# Editing a minibinder against an archaeal MCM winged-helix domain-containing protein

Target sequence: MDEADFEELMRIQRMMARRVASESETDSKIKLMDIINELVTDKNKKVHKEAVLLEAQAQGMSEAEVDRVIRSLKDDHMIIEPEEGFIRRA

Starting binder, 69 residues: STEERKEELIEILEGYKEEFENAGATSLAEYAEDILRILKNDDPSDREIRKYERSAETLARLFIIEYLQ

The predicted pose of the binder on its target:
Amino acid sequence: MDEADFEELMRIQRMMARRVASESETDSKIKLMDIINELVTDKNKKVHKEAVLLEAQAQGMSEAEVDRVIRSLKDDHMIIEPEEGFIRRA
Amino acid sequence: STEERKEELIEILEGYKEEFENAGATSLAEYAEDILRILKNDDPSDREIRKYERSAETLARLFIIEYLQ
Repeated sequence: MDEADFEELMRIQRMMARRVASESETDSKIKLMDIINELVTDKNKKVHKEAVLLEAQAQGMSEAEVDRVIRSLKDDHMIIEPEEGFIRRA
Repeated sequence: STEERKEELIEILEGYKEEFENAGATSLAEYAEDILRILKNDDPSDREIRKYERSAETLARLFIIEYLQ
């Protein structure tokens, strides 16, 4: 295998790794939104952030991952934190 | 009726799944398919159908953000 062949393989590997990471992020967003949707009721649109965290951890997400995904969903305008410790859909 | 809502949701999700697959949105397409299997095979309650309607809205919004932008 010459140097050009090795560099092409490394480029393909990096591209595939980026794609896998992007799909994992989307999957985590779907999971977290489903958790929020389950916890919201007609009378109470705000959910405790701790309740979201506990359920997400039960589904295999770390606290660091949950925090990151919450931030990303806020950046996407899919959720807001109307007050400390609470989440609601936007 | 509950059955009418379920059939409408099935049609919506089948359309979403096709569109997601065409765009290469693998995670979204797989999630839509998972919901479709439940709707078609498991006789979900009215509450579960309403939950899946919210899930479908989530998928559509993520699709717009991540694949149409």

The target is an archaeal MCM winged-helix domain-containing protein, and the sequence shown may be a single domain of it. The site follows a target helix from Glu23 to Glu38 and takes in nearby residues, including Asp76, Met78 and Arg89. Ile30, Met33 and Met78 supply its hydrophobic surface, with polar and mostly acidic side chains around them. The binder meets this site with its second and third helices.

All structures and binding outcomes here are predictions from a model, with no assay behind them. Each trial makes one edit to the parent sequence, meaning the best design so far, and is judged against it.

## Trial 1: I65V

I65V is level with the parent sequence in the prediction and is not kept. On the binder's third helix, Ile65 rests against target Asp76 and Met78. Valine, one carbon smaller, reaches only Asp76, which suggests that this particular contact with Met78 contributes little.

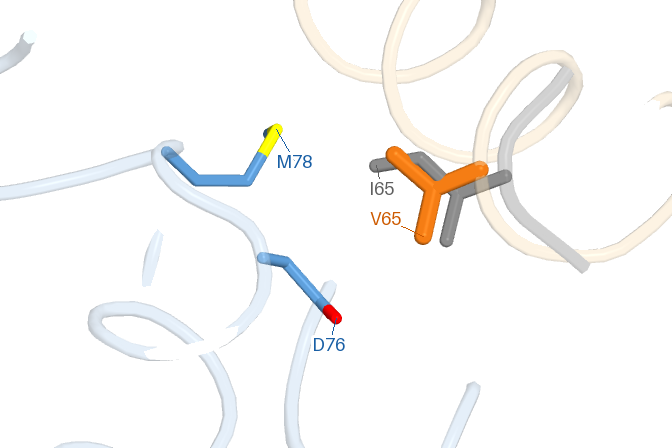
I65V beside target Asp76 and Met78, with the old side chain in gray, the new one in orange and target residues in blue. Here and below, any dashes link polar atoms that lie close in one sampled model; the description keeps to bonds found in a majority of the models.

## Trial 2: R54E

R54E makes no appreciable difference in silico, so Arg54 stays. This third-helix arginine lies against target Asn37 and near the like charge of target Arg89. Glutamate turns that pairing into a salt bridge but gives up the Asn37 contact. Elsewhere, binder Tyr31 gains a hydrogen bond to target Asp27, while binder Thr58 loses its bond to Asn37. The gains and losses may cancel.

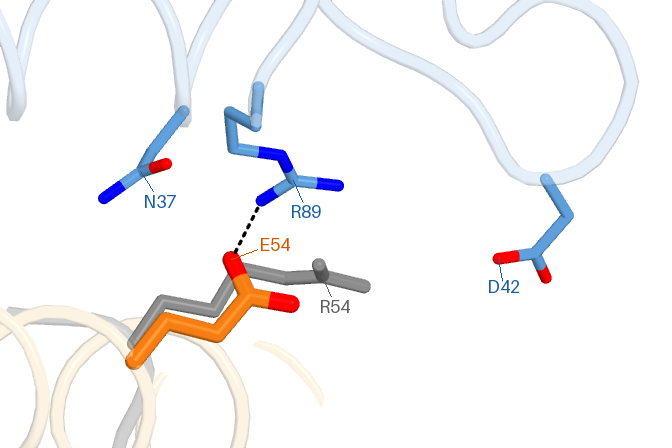
R54E with target Asn37, Asp42 and Arg89.

## Trial 3: K40R

K40R is predicted to bind about as well as the parent sequence and is not adopted. Neither lysine nor arginine makes a lasting target contact from this position on the binder's second helix, and the charge is unchanged.

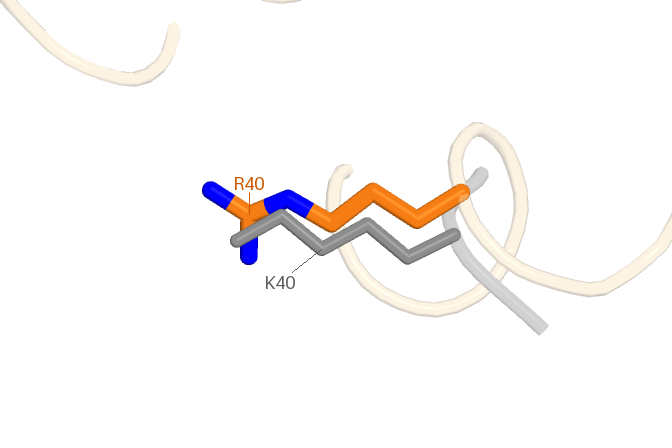
K40R, with no target residue near enough to be drawn.

## Trial 4: L62V

L62V underperforms in silico and is dropped. Leu62, on the binder's third helix, fits against target Lys29, Ile30 and Met78, whereas valine touches only Met78. Binder Ser27 also loses its hydrogen bond to the backbone of target Glu23. New contacts from binder Tyr31 to target Asp27 and from binder Lys51 to target Glu38 apparently do not compensate. Leucine's reach probably matters for covering this hydrophobic patch.

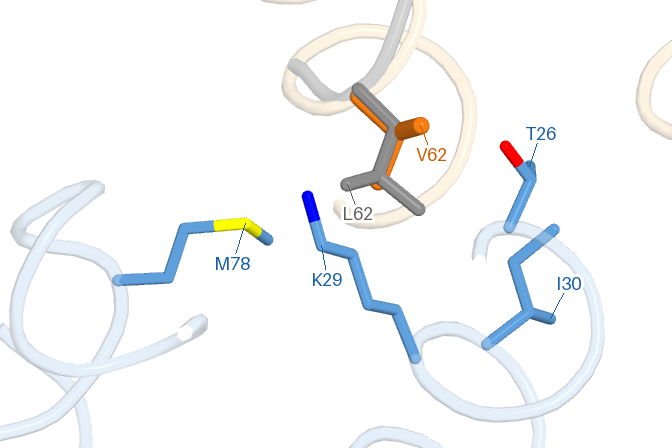
L62V among target Thr26, Lys29, Ile30 and Met78.

## Trial 5: R47Q

R47Q comes out about even, and the parent sequence stands. Arg47, early in the binder's third helix, forms a salt bridge with target Glu38. Glutamine has no persistent partner, and the binder shifts on the target. The bridge appears dispensable, although the shift complicates the comparison.

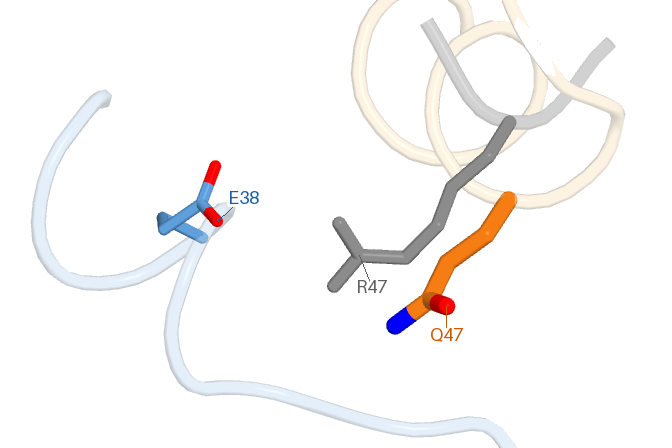
R47Q and target Glu38.

## Trial 6: R54Y

With R54Y, predicted binding is essentially unchanged, and the edit is not carried forward. Tyrosine lies against both Asn37 and Arg89 of the target and removes the like-charge pairing. However, the salt bridge from binder Arg47 to target Glu38 disappears, as does the hydrogen bond from binder Thr58 to Asn37. As with glutamate, any relief near Arg89 may be offset elsewhere.

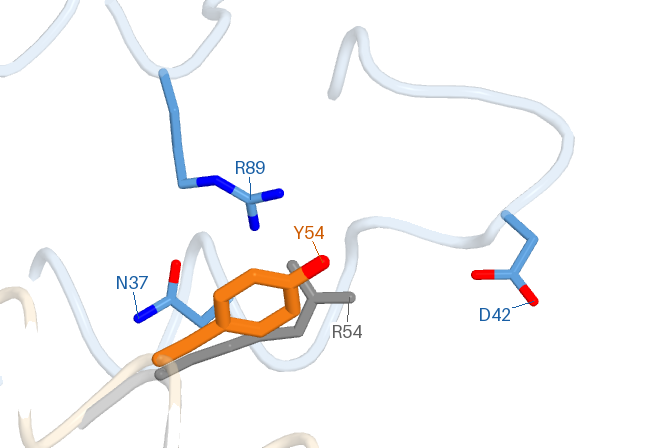
R54Y near target Asn37, Asp42 and Arg89.

## Trial 7: T58I

T58I is predicted to bind far worse and is discarded. Thr58, midway along the binder's third helix, touches target Met33 and hydrogen-bonds to target Asn37. The isoleucine variant cannot be placed reliably on the target, so its contacts are unknown. Replacing the hydroxyl with a larger nonpolar group rules out that side-chain bond and may crowd the interface.

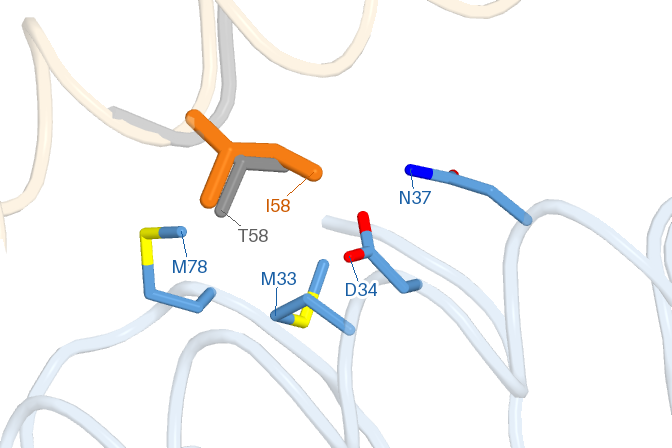
T58I with target Met33, Asp34, Asn37 and Met78.

## Trial 8: E66P

E66P comes out far behind in the prediction, so Glu66 remains. Near the end of the binder's third helix, this glutamate touches and hydrogen-bonds to target Thr26 and forms a salt bridge with Lys29, despite the like charge of nearby Asp76. The proline variant has no dependable binding arrangement. Proline lacks the carboxylate and tends to disrupt helices, and either effect could be responsible.

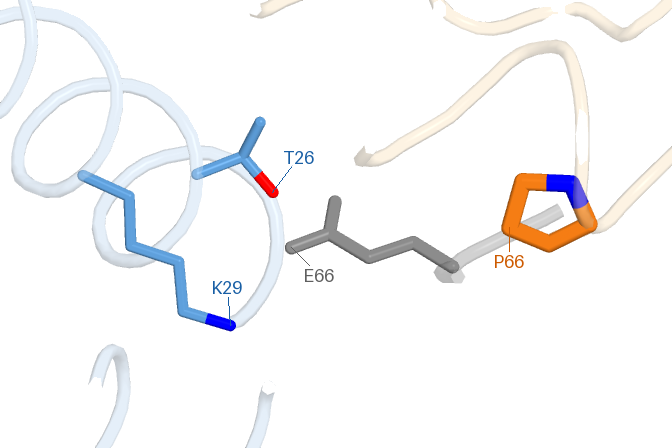
E66P overlaid on the parent sequence's pose, with target Thr26 and Lys29.

## Trial 9: T58H

T58H is inferior by the score and is not kept. The binder's placement becomes uncertain, leaving no clear replacement for threonine's contacts with target Met33 and Asn37. Histidine can form hydrogen bonds, so polarity alone seems insufficient here. Its ring may be too large for the space.

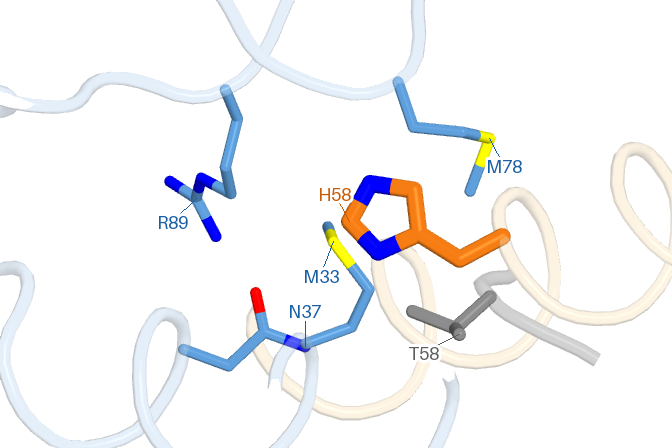
T58H beside target Met33, Asn37, Met78 and Arg89.

## Trial 10: S27D

S27D is predicted to destabilize the complex, and the parent sequence is retained. Ser27, on the binder's second helix, hydrogen-bonds to the backbone of target Glu23 and touches Thr26. The aspartate variant yields no trustworthy contacts. A plausible cause is that it brings negative charge close to target Glu23 and Asp27 while removing a hydrogen-bond donor.

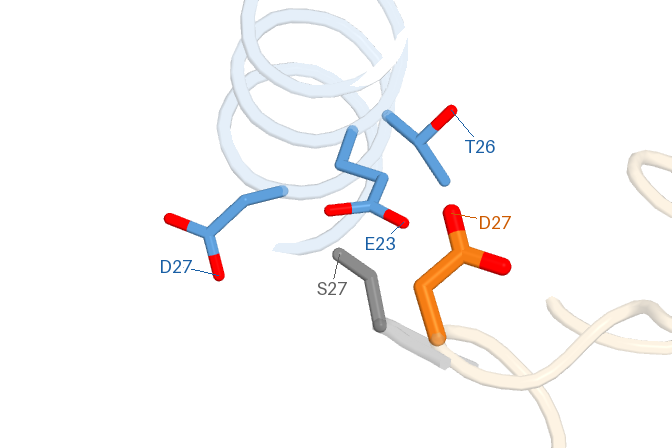
S27D with target Glu23, Thr26 and Asp27.

## Trial 11: T58S

T58S outperforms the parent sequence in silico by a wide margin and is carried forward. Serine keeps both the contact with target Met33 and the hydrogen bond to Asn37. In addition, binder Lys51 now rests against target Glu38, and binder Arg54 touches target Val40 and hydrogen-bonds to its backbone. Shedding threonine's methyl group while keeping the hydroxyl may let the third helix settle more favorably against the target.

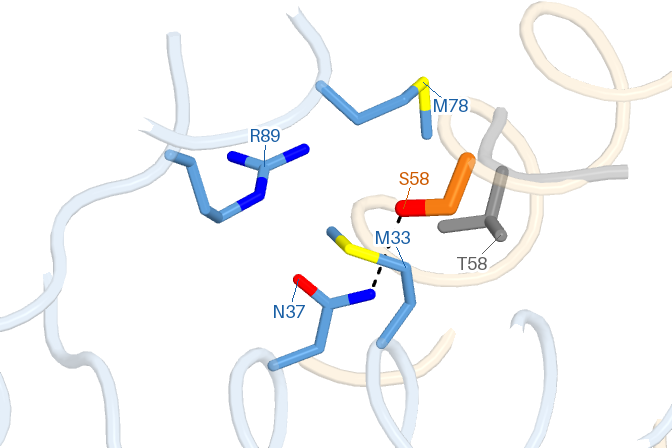
T58S among target Met33, Asn37, Met78 and Arg89.

## Trial 12: S58A

S58A falls far behind the new parent sequence in the prediction, so serine stays. Alanine still touches target Met33 but cannot make the side-chain hydrogen bond to Asn37. Binder Arg54 loses both its contacts with target Val40, and binder Glu57 loses a salt bridge to target Arg89. Together with the other variants at position 58, this points to a need for both small size and a hydroxyl.

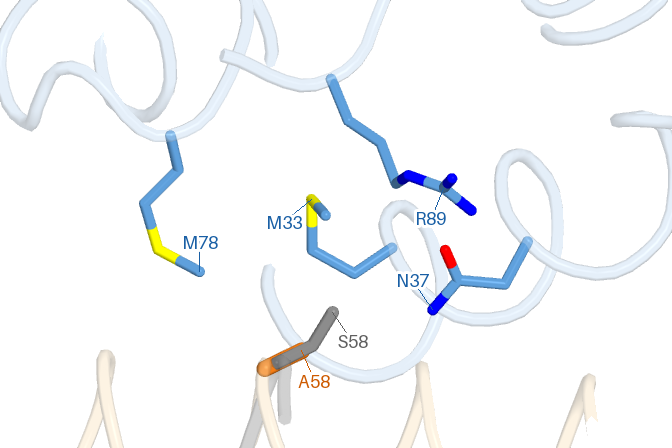
S58A with target Met33, Asn37, Met78 and Arg89.

## Trial 13: Y31R

Y31R is predicted to bind better and joins T58S in the parent sequence. Tyr31, on the binder's second helix, lies against target Ile30. Arginine preserves that contact and adds a salt bridge to target Asp34. It likely suits this boundary between nonpolar and acidic surface because it has a hydrocarbon stem and a positively charged tip.

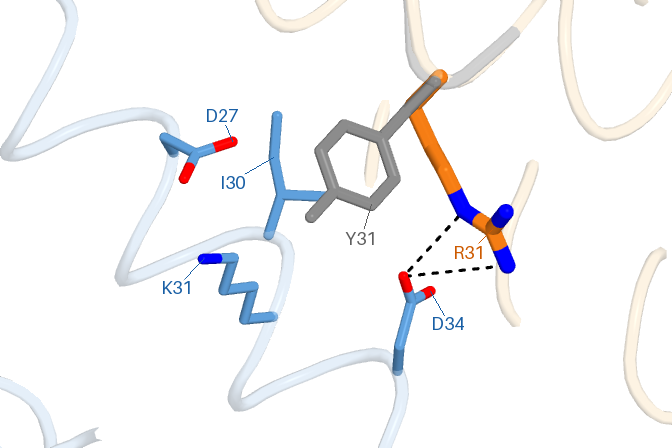
Y31R near target Asp27, Ile30, Lys31 and Asp34.

## Trial 14: R54V

R54V underperforms in silico and is set aside. In the current parent sequence, binder Arg54 hydrogen-bonds to the backbones of target Asn37 and Val40 and lies against both residues and Arg89. Valine retains only the Arg89 contact. Binder Lys51, Ser55 and Glu57 also lose interactions with target Glu38, Asp34 and Arg89, respectively. A short nonpolar side chain seemingly cannot replace arginine's reach to the target backbone.

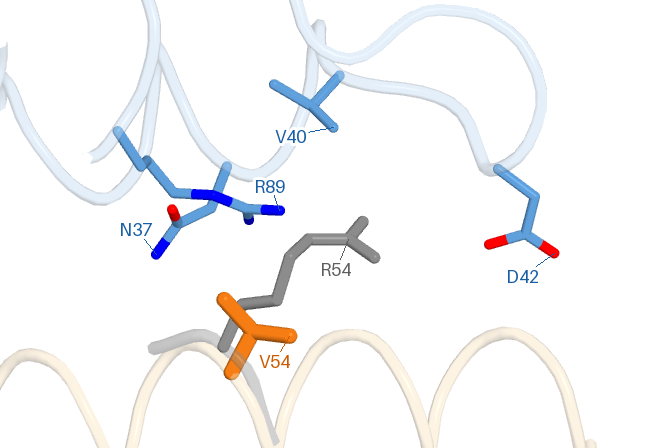
R54V with target Asn37, Val40, Asp42 and Arg89.

## Trial 15: R54Q

R54Q is predicted to bind worse, leaving Arg54 in place. Glutamine is polar and longer than valine, yet it too contacts only target Arg89. Binder Glu57 loses its bridge to Arg89, and binder Ser58 loses its hold on target Met33 and Asn37. The neutral R54E and R54Y edits precede T58S, so arginine may become valuable only once it reaches Val40, although no replacement is tested in both backgrounds.

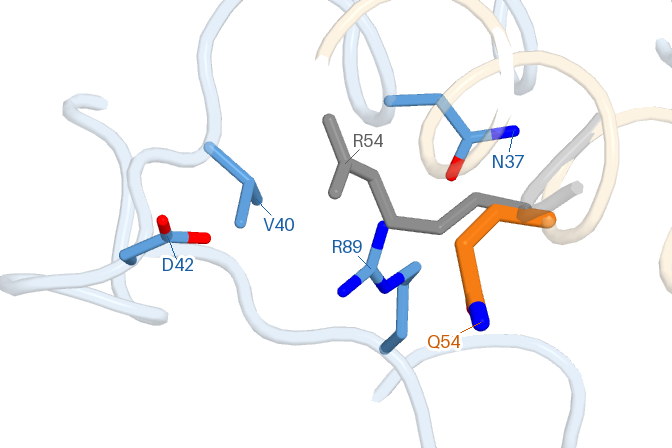
R54Q beside target Asn37, Val40, Asp42 and Arg89.

## Trial 16: K51Y

By the score, K51Y is far inferior, and it is rejected. Lys51, on the binder's third helix, lies along target Glu38 and forms a salt bridge with it. With tyrosine, the prediction settles on no reliable complex. The lost charge, the bulk of a rigid ring, or both could account for this.

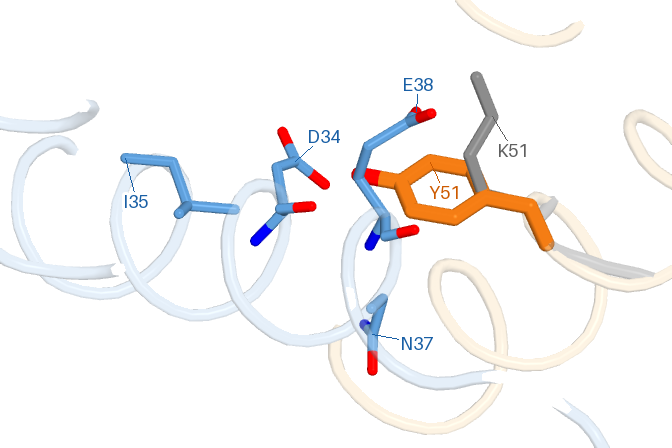
K51Y overlaid on the parent sequence's pose, with target Asp34, Ile35, Asn37 and Glu38.

## Trial 17: R50S

R50S leaves predicted binding about where it is and is not adopted. Arg50, on the binder's third helix, forms a salt bridge with Asp42 in a target loop, while serine makes no lasting contact. The bridge may be worth little because water competes well for charges at the edge of an interface.

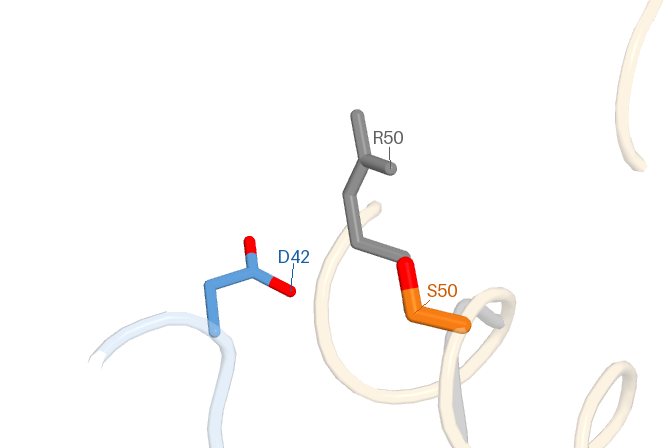
R50S and target Asp42.

## Trial 18: R47K

R47K roughly ties with the parent sequence in silico, so Arg47 remains. Lysine keeps the positive charge but does not maintain the salt bridge to target Glu38. This agrees with R47Q in suggesting that binder position 47 adds little.

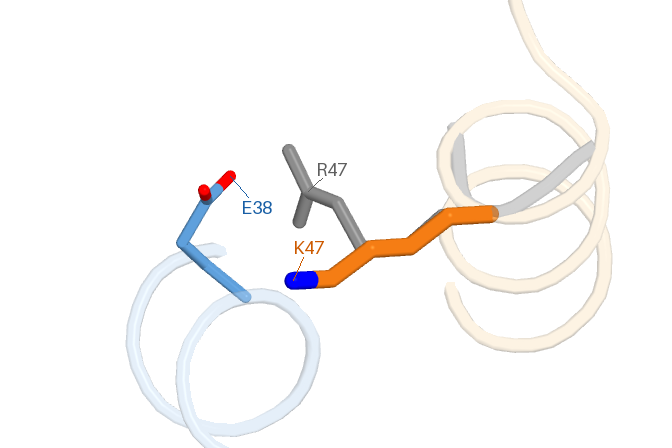
R47K and target Glu38.

## Final design: Y31R+T58S

The best design overall carries Y31R+T58S. It comes out far ahead of the starting binder in the prediction, and its interface is modelled with confidence.

Final sequence: STEERKEELIEILEGYKEEFENAGATSLAERAEDILRILKNDDPSDREIRKYERSAESLARLFIIEYLQ

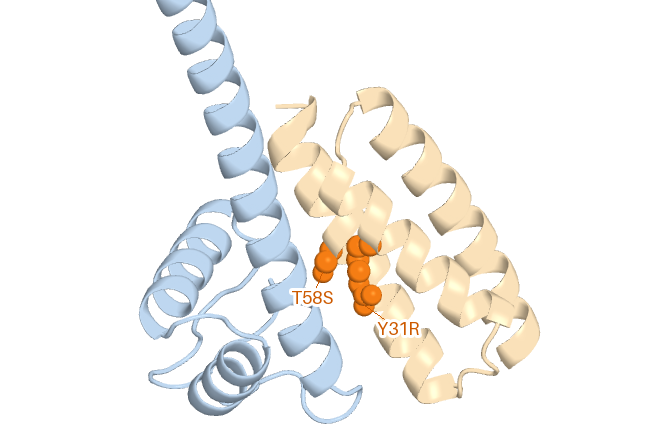
The final complex, with the target in pale blue, the binder in pale orange and the Y31R+T58S side chains as orange spheres.

## What this target wants from a binder

The predictions favor a small hydroxyl-bearing side chain at binder position 58, facing target Met33 and Asn37. Serine is the best of those tried, and threonine, alanine, isoleucine and histidine all trail it. Nearby, they favor leucine over the shorter valine at position 62, beside target Lys29 and Met78. Binder Leu28 and Leu59 cover target Ile30, while Ser55 hydrogen-bonds to target Asp34 and Arg61 to the backbones of target His77 and Ala90, though these binder positions are untested.

Around this center, the predictions favor long, positively charged binder side chains: Arg31 across target Ile30 and Asp34, Lys51 along Glu38 and, with Ser58 present, Arg54 reaching the backbones of Asn37 and Val40. Each combines packing with a polar interaction. Arg47 and Arg50, which offer only a salt bridge, can each be replaced at little predicted cost, and position 65 tolerates valine.

Near target Thr26 and Lys29, the predictions favor keeping binder Ser27 and Glu66. The changes they disfavor are extra bulk or a missing hydroxyl at position 58, valine at 62, valine or glutamine at 54, aspartate at 27, tyrosine at 51 and proline at 66.